User: The target is a transcriptional regulator from Rhodanobacteraceae, possibly a single domain of it. Its site is mostly helical, with nonpolar side chains among charged and polar ones.

Target sequence: MSRNPLARLSRQSDATATVFAALGDSTRLSLVLALSRGNRQSIAQLTESKPLTRQAISKHLRILESAGVVSSRREGRENLFALNPQALDELRSYVEQISGQWDASLARLKAFVEK

Starting minibinder: SDEEEDEEDEEEFESELEEAGGDDDDVVAKVAMKVAKKALRKNGGSPLAQAAFLRVILSAIDFMRRRRS

Predicted complex (target, then binder):
Amino acid sequence: MSRNPLARLSRQSDATATVFAALGDSTRLSLVLALSRGNRQSIAQLTESKPLTRQAISKHLRILESAGVVSSRREGRENLFALNPQALDELRSYVEQISGQWDASLARLKAFVEK
Amino acid sequence: SDEEEDEEDEEEFESELEEAGGDDDDVVAKVAMKVAKKALRKNGGSPLAQAAFLRVILSAIDFMRRRRS
């Protein structure tokens, strides 16, 4: 209860703009959705189903990592990437609080994804 | 005019849903981006519009995370 609420709001506003820029691209969103399946993945694995070079995928992943959307860890000889779930959950809660519309559209999207 | 655009967007959205399953990450990304861009357009001002966009995008990410459980 001792946190400065103005400092928190400023950090969340800054994070919103940063993540907006990183996720305003269909390719980067597709990579994030692939990582949302819960498994850590290498660049080779992420490239398997994309019409992009490994170098292009790597560049996109660096952008996502810089924005805090994903993280990487070296495991053996590979870098494995995963979502940064705590940061994403905090930001989702924030943006839900300040944007209360679109429930019908979100319900349709949820139904589509959960088929 | 805005109402007409909304109707065309909904028809395209429904058509893409019919053509694709929910398992393809590329298809889900396209659909989520369309919905998010519509939210961006409807909300004007920069910070609120960005938040509306991200609410859709982050929700899509969360839906995909939950689907794997």

What are the answers based on?

Model: Every structure and outcome is a prediction, with no measured affinity behind it. Each round mutates the best design so far; the contact partners named belong to the target.

User: Round one is Q50L, A51S and L58D, in binder helix 3. Gln50 touches the target's Phe20, Ala51 its Val95 and Ile98, and Leu58 its Leu91 and Arg92. What happens?

Model: Predicted binding is much weaker, and no reliable pose emerges. Burying a charge beside the target's Leu91 is probably costly, though the mutations can't be separated.

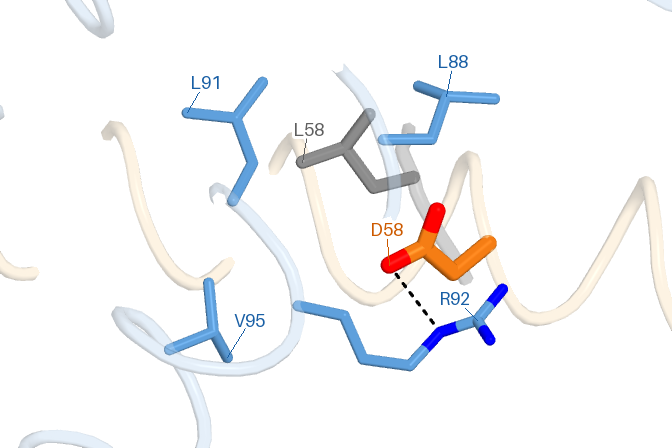
L58D near target Leu91 and Arg92, with the old side chain gray, the new one orange and target residues blue. The close-ups each come from a single predicted structure, whose polar contacts are dashed; only those that persist from model to model count as bonds in the text.

User: What about A29M and L58W? Ala29, in helix 2, lies against the target's Leu29 and Ser30, and Leu58 against its Leu91 and Arg92.

Model: The calculation strongly disfavors the pair and can't place the binder confidently. Both side chains grow, so crowding is plausible.

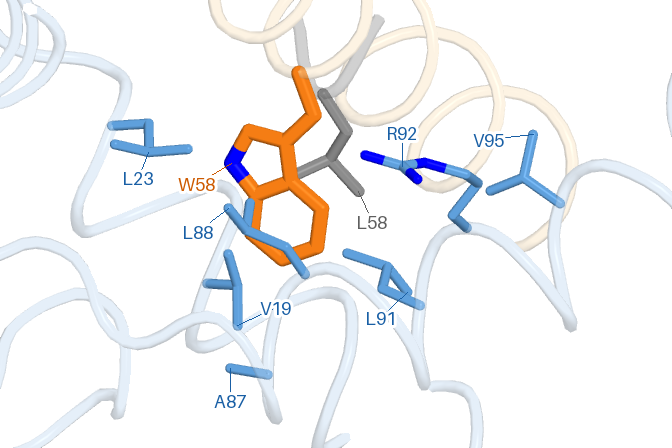
L58W among target Leu23, Leu88, Leu91 and Arg92.

User: And N43S with R55T? Asn43 hydrogen-bonds to the target's Gln101. Arg55 bonds to the backbone of its Ser99 and Gln101 and forms a salt bridge with Asp103.

Model: This is predicted to destabilize the complex greatly, leaving its arrangement uncertain. The shorter side chains may not reach those partners.

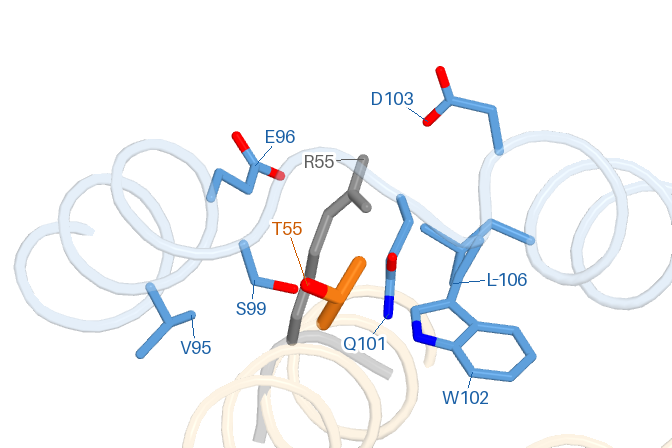
R55T overlaid on the earlier pose, near target Ser99, Gln101 and Asp103.

User: Next, D25N and A32R in helix 2? Asp25 touches the target's Leu33 and Ala34 and pairs with Arg37; Ala32 grazes its Leu29 and Leu109.

Model: Predicted binding is far weaker, with no dependable pose. Asparagine gives up the charge, and arginine may fit poorly beside leucines.

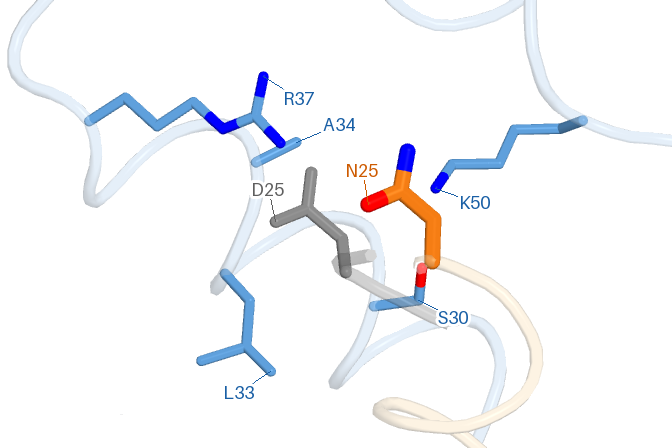
D25N overlaid on the earlier pose, near target Leu33, Ala34 and Arg37.

User: How do Q50N, R55V and R65K fare? Gln50 meets the target's Phe20, Arg55 pairs with its Asp103, and Arg65 touches Ser36 and Leu83 while pairing with Asp89.

Model: They are heavily disfavored, and the binder's position is unresolved. Valine can't make Arg55's polar bonds, a possible cause.

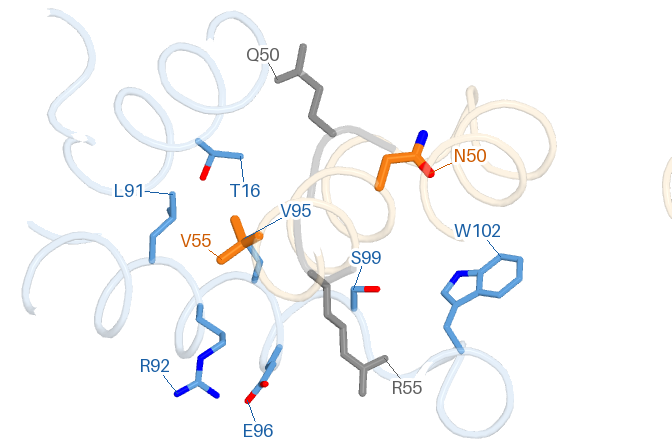
R55V and Q50N overlaid on the earlier pose, near target Thr16, Val95 and Ser99.

User: K38E and R66D? Lys38 rests on the target's Trp102, and Arg66 sits near its similarly charged Arg92.

Model: Predicted binding is about the same, so the starting design stays. Neither new residue holds a contact, and helix 1 loses the target's Arg108 and Phe112. Reduced repulsion might offset those losses.

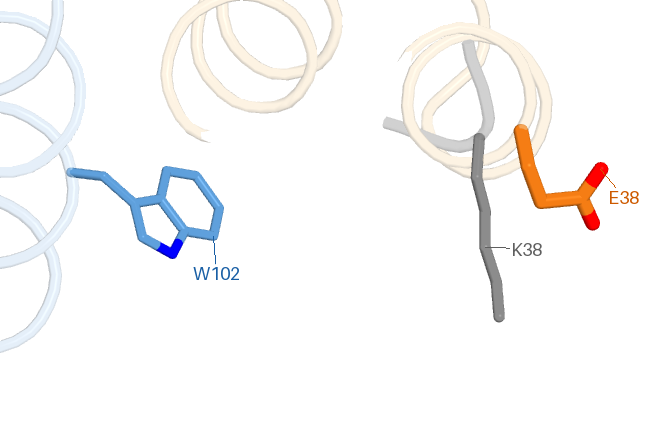
K38E beside target Trp102.

User: What of Q50M and R66H, replacing the glutamine on the target's Phe20 and the arginine near its Arg92?

Model: The pair is predicted to stabilize the complex and is carried forward. Met50 keeps the Phe20 contact, while His66 has no steady partner. The pose shifts, bringing binder Leu54 onto the target's Leu91. Methionine plausibly suits an aromatic neighbor better than glutamine does, but neither mutation is tested alone.

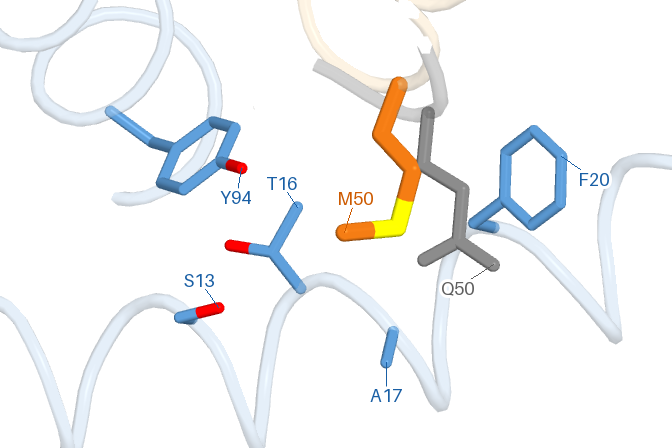
Q50M near target Ala17, Phe20 and Tyr94.

User: Then D25E and R65D? Asp25 now touches the target's Ala34 and pairs with Arg37 and Lys50; Arg65 touches its Ser36, close to Arg92.

Model: The calculation is essentially indifferent, and neither is kept. Glu25 retains both salt bridges and reaches the target's Leu33, while Asp65 only brushes Ser36. Swapping one acid for another probably changes little.

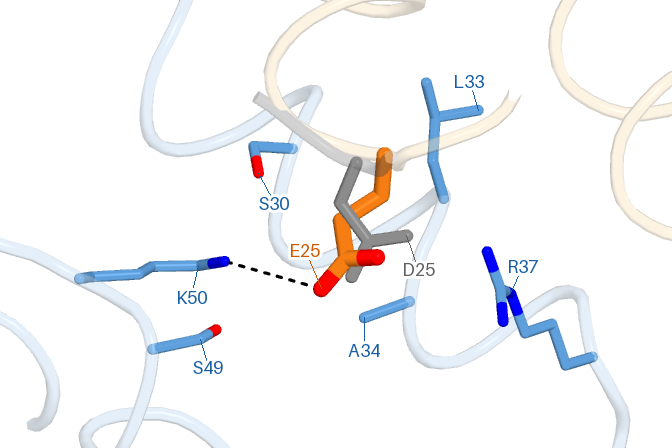
D25E near target Leu33, Arg37 and Lys50.

User: Consider D25P, L40Y and R65M. Asp25 and Arg65 have those same contacts, and Leu40, in helix 2, touches the target's Phe20.

Model: Predicted binding is stronger, and all three join the best design so far. Pro25 lies against the target's Leu33, Ala34 and Arg37, Tyr40 against Phe20, and Met65 against Ser36. Binder Asp23 takes over the Arg37 salt bridge. Added nonpolar packing and less repulsion near the target's Arg92 may both contribute.

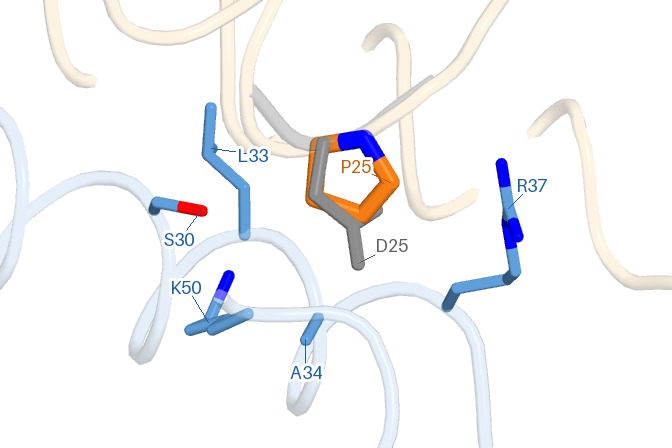
D25P near target Leu33, Ala34 and Arg37.

User: What do D6A and L17I do in helix 1? Asp6 skims the target's Ser99, and Leu17 now has no lasting contact.

Model: They leave predicted binding roughly unchanged and are dropped. Neither replacement engages the target, suggesting these positions contribute little.

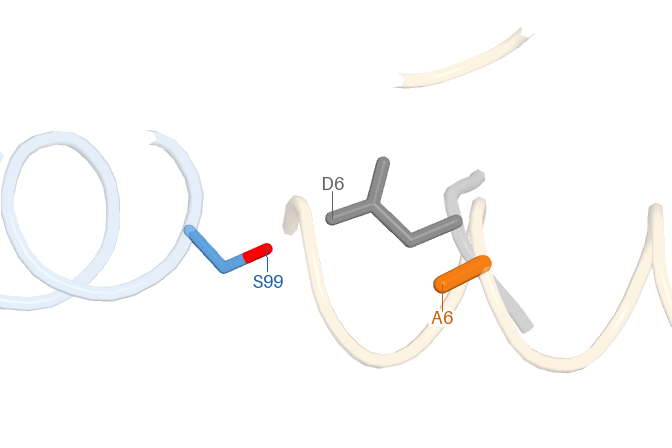
D6A beside target Ser99.

User: How about F53S, L54W and L58Y in helix 3? Phe53 touches the target's Phe20, both leucines its Leu91, and Leu58 also Arg92.

Model: The set is predicted to destabilize the complex severely. Ser53 loses contact, although Trp54 reaches the target's Phe20, Leu23, Leu91 and Val95, and Tyr58 hydrogen-bonds to Arg92. Binder Tyr40 also leaves Phe20. The new contacts apparently can't compensate for lost aromatic packing or added bulk.

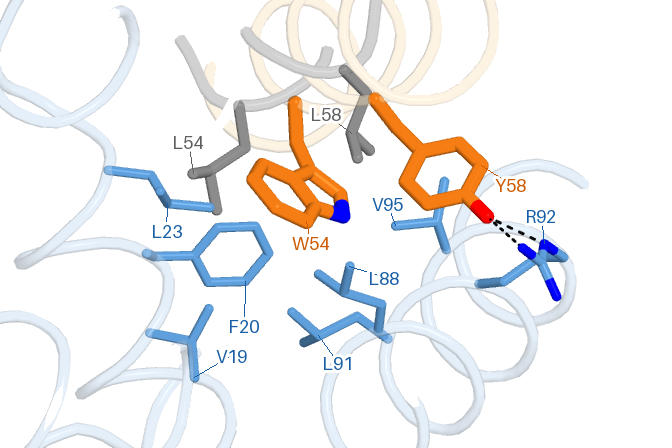
L54W and L58Y near target Phe20, Leu91 and Arg92.

User: And P47M, R55Y and S69Q? Pro47 grazes the target's Tyr94 and Ile98, and Ser69 its Arg37. Arg55 now touches Val95 and hydrogen-bonds to Ser99.

Model: Predicted binding is weaker. Met47 meets the target's Leu9 and Ile98, Tyr55 meets Val95, Trp102, Leu109 and Lys110, and Gln69 has no steady partner. Losing the Ser99 bond may outweigh the extra packing.

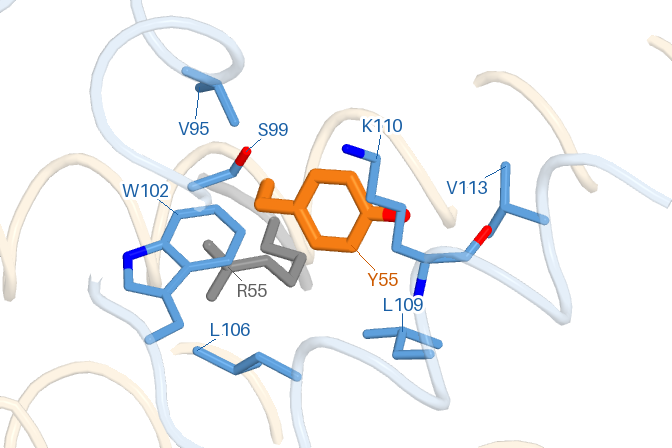
R55Y near target Val95, Ser99 and Trp102.

User: What about R55K, L58M and A60I? Arg55 contacts the target's Val95 and Ser99, Leu58 its Leu91 and Arg92, and Ala60 its Leu33.

Model: The calculation disfavors them. Lys55 pairs with the target's Asp103 but loses Ser99, Met58 adds Leu88, and Ile60 trades Leu33 for Leu109. Keeping the charge may not replace arginine's hydrogen bonding, though the other mutations could be responsible.

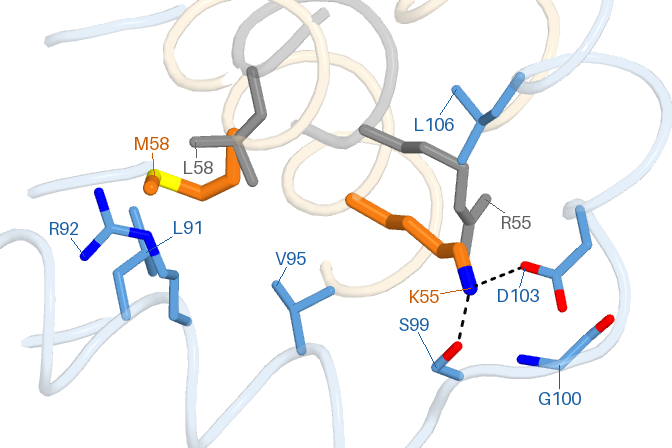
R55K and L58M near target Leu91, Ser99 and Asp103.

User: M33E, F53H and L54M? Binder Met33 covers the target's Gly24, Asp25 and Leu29; Phe53 touches its Phe20, and Leu54 its Leu91.

Model: These are predicted to destabilize the complex. Glu33 merely brushes the target's Gly24 and Ser26, His53 keeps Phe20, and Met54 touches Phe20 and Leu91. Trading methionine's packing for a charge near the target's Asp25 is one likely cost.

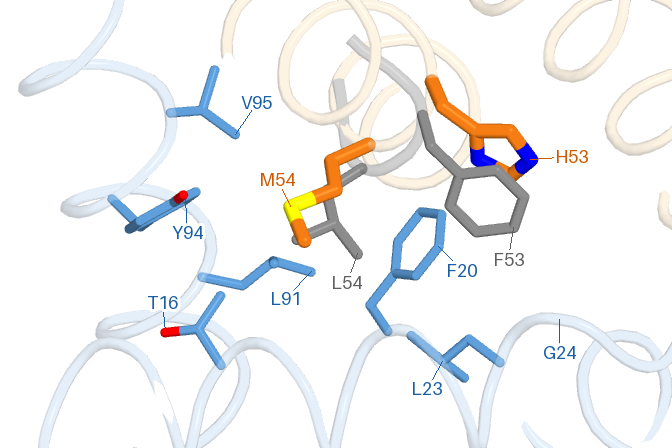
L54M and F53H near target Phe20 and Leu91.

User: Take L58D, A60Y and I61E. Leu58 meets the target's Leu91 and Arg92, Ala60 its Leu33, and Ile61 its Val32 and Leu88.

Model: Predicted binding is much weaker, without a trustworthy pose. Acids facing nonpolar residues probably pay heavily for shedding water, and tyrosine may not fit.

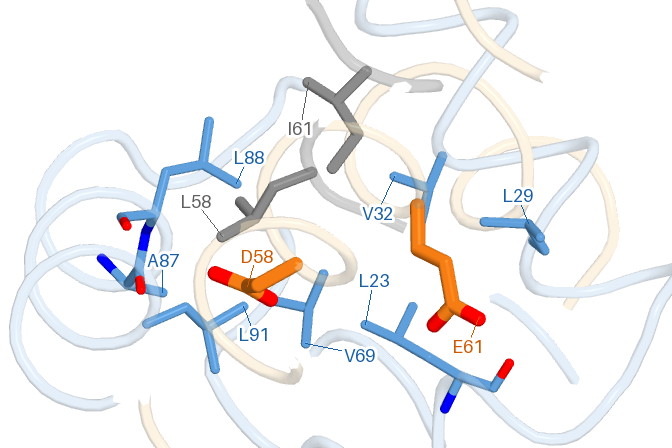
I61E and L58D overlaid on the earlier pose, near target Val32, Leu88 and Leu91.

User: What follows from P25Q, M33L and I57Y? Pro25 touches the target's Leu33, Ala34 and Arg37, while Met33 and Ile57 share its Leu29.

Model: They are strongly disfavored, and no clear binding arrangement appears. Disrupted packing around the target's Leu29 and Leu33 is a reasonable guess.

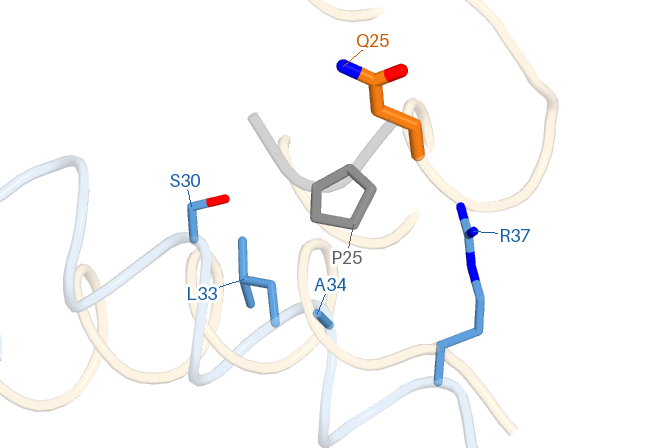
P25Q overlaid on the earlier pose, near target Leu33, Ala34 and Arg37.

User: A32Q and R55P? Ala32 just reaches the target's Leu29, and Arg55 contacts its Val95 and Ser99.

Model: A large destabilization is predicted, with the pose uncertain. Proline can't supply the Ser99 bond and probably distorts helix 3.

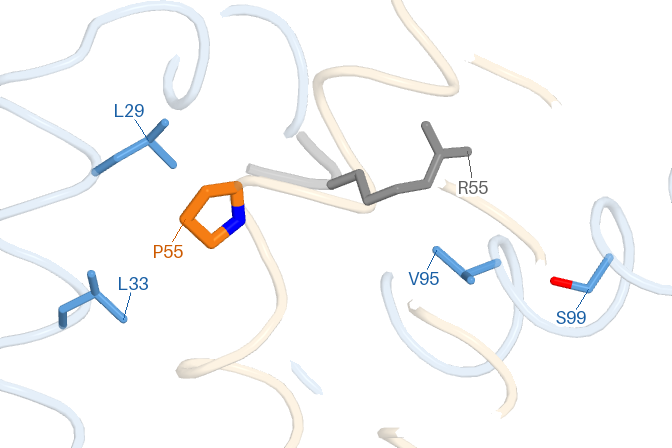
R55P with target Val95 and Ser99.

User: And E10L, L48R and H66R? Glu10 and His66 lack steady contacts, and Leu48 grazes the target's Ile98.

Model: The calculation favors this set, and it is kept. Leu10 and Arg66 hold no contacts, and Arg48 only skims the target's Ile98 and Trp102. Elsewhere, binder Leu54 gains the target's Phe20, and binder Arg68 its Arg37. The mutated residues' own contacts don't explain the gain.

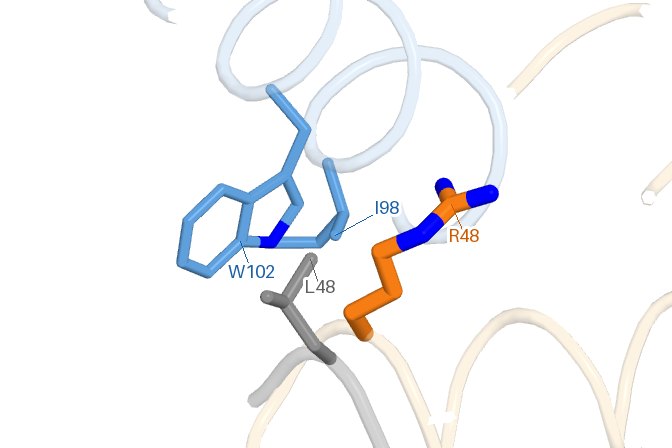
L48R near target Ile98 and Trp102.

User: Which design is best overall?

Model: That last one, whose predicted binding is far stronger than the starting design's, with a confidently modelled interface. It carries E10L, D25P, L40Y, L48R, Q50M and R65M; position 66 is back to arginine.

Final sequence: SDEEEDEEDLEEFESELEEAGGDDPDVVAKVAMKVAKKAYRKNGGSPRAMAAFLRVILSAIDFMMRRRS

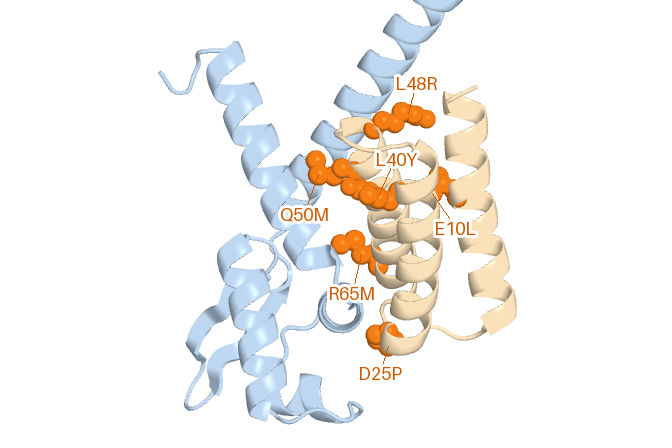
The final complex, with the target pale blue, the binder pale orange and side chains that differ from the start as orange spheres.

User: So what does this target want from a binder?

Model: The predictions favor a nonpolar face on helices 2 and 3, though grouped mutations leave individual credit uncertain. Aromatic or hydrophobic side chains at binder positions 40, 50, 53 and 54 surround the target's Phe20. Medium aliphatic ones at 54, 57, 58 and 61 cover its Leu29, Val32, Leu88 and Leu91. Binder Pro25, Met33 and Met65 extend the packing, with small alanines at 29 and 60.

Polar contacts border that face: binder Arg55 bonds to the target's Ser99, binder Asp26 to its Ser30 and Lys50, and binder Asp62 to its Arg92.

The calculation disfavors every set that replaces binder Arg55 or Leu58, puts acids at 33, 58 or 61, makes 53 polar, or enlarges 29, 32, 57 or 60. It favors a close nonpolar fit with those bordering bonds intact over extra bulk.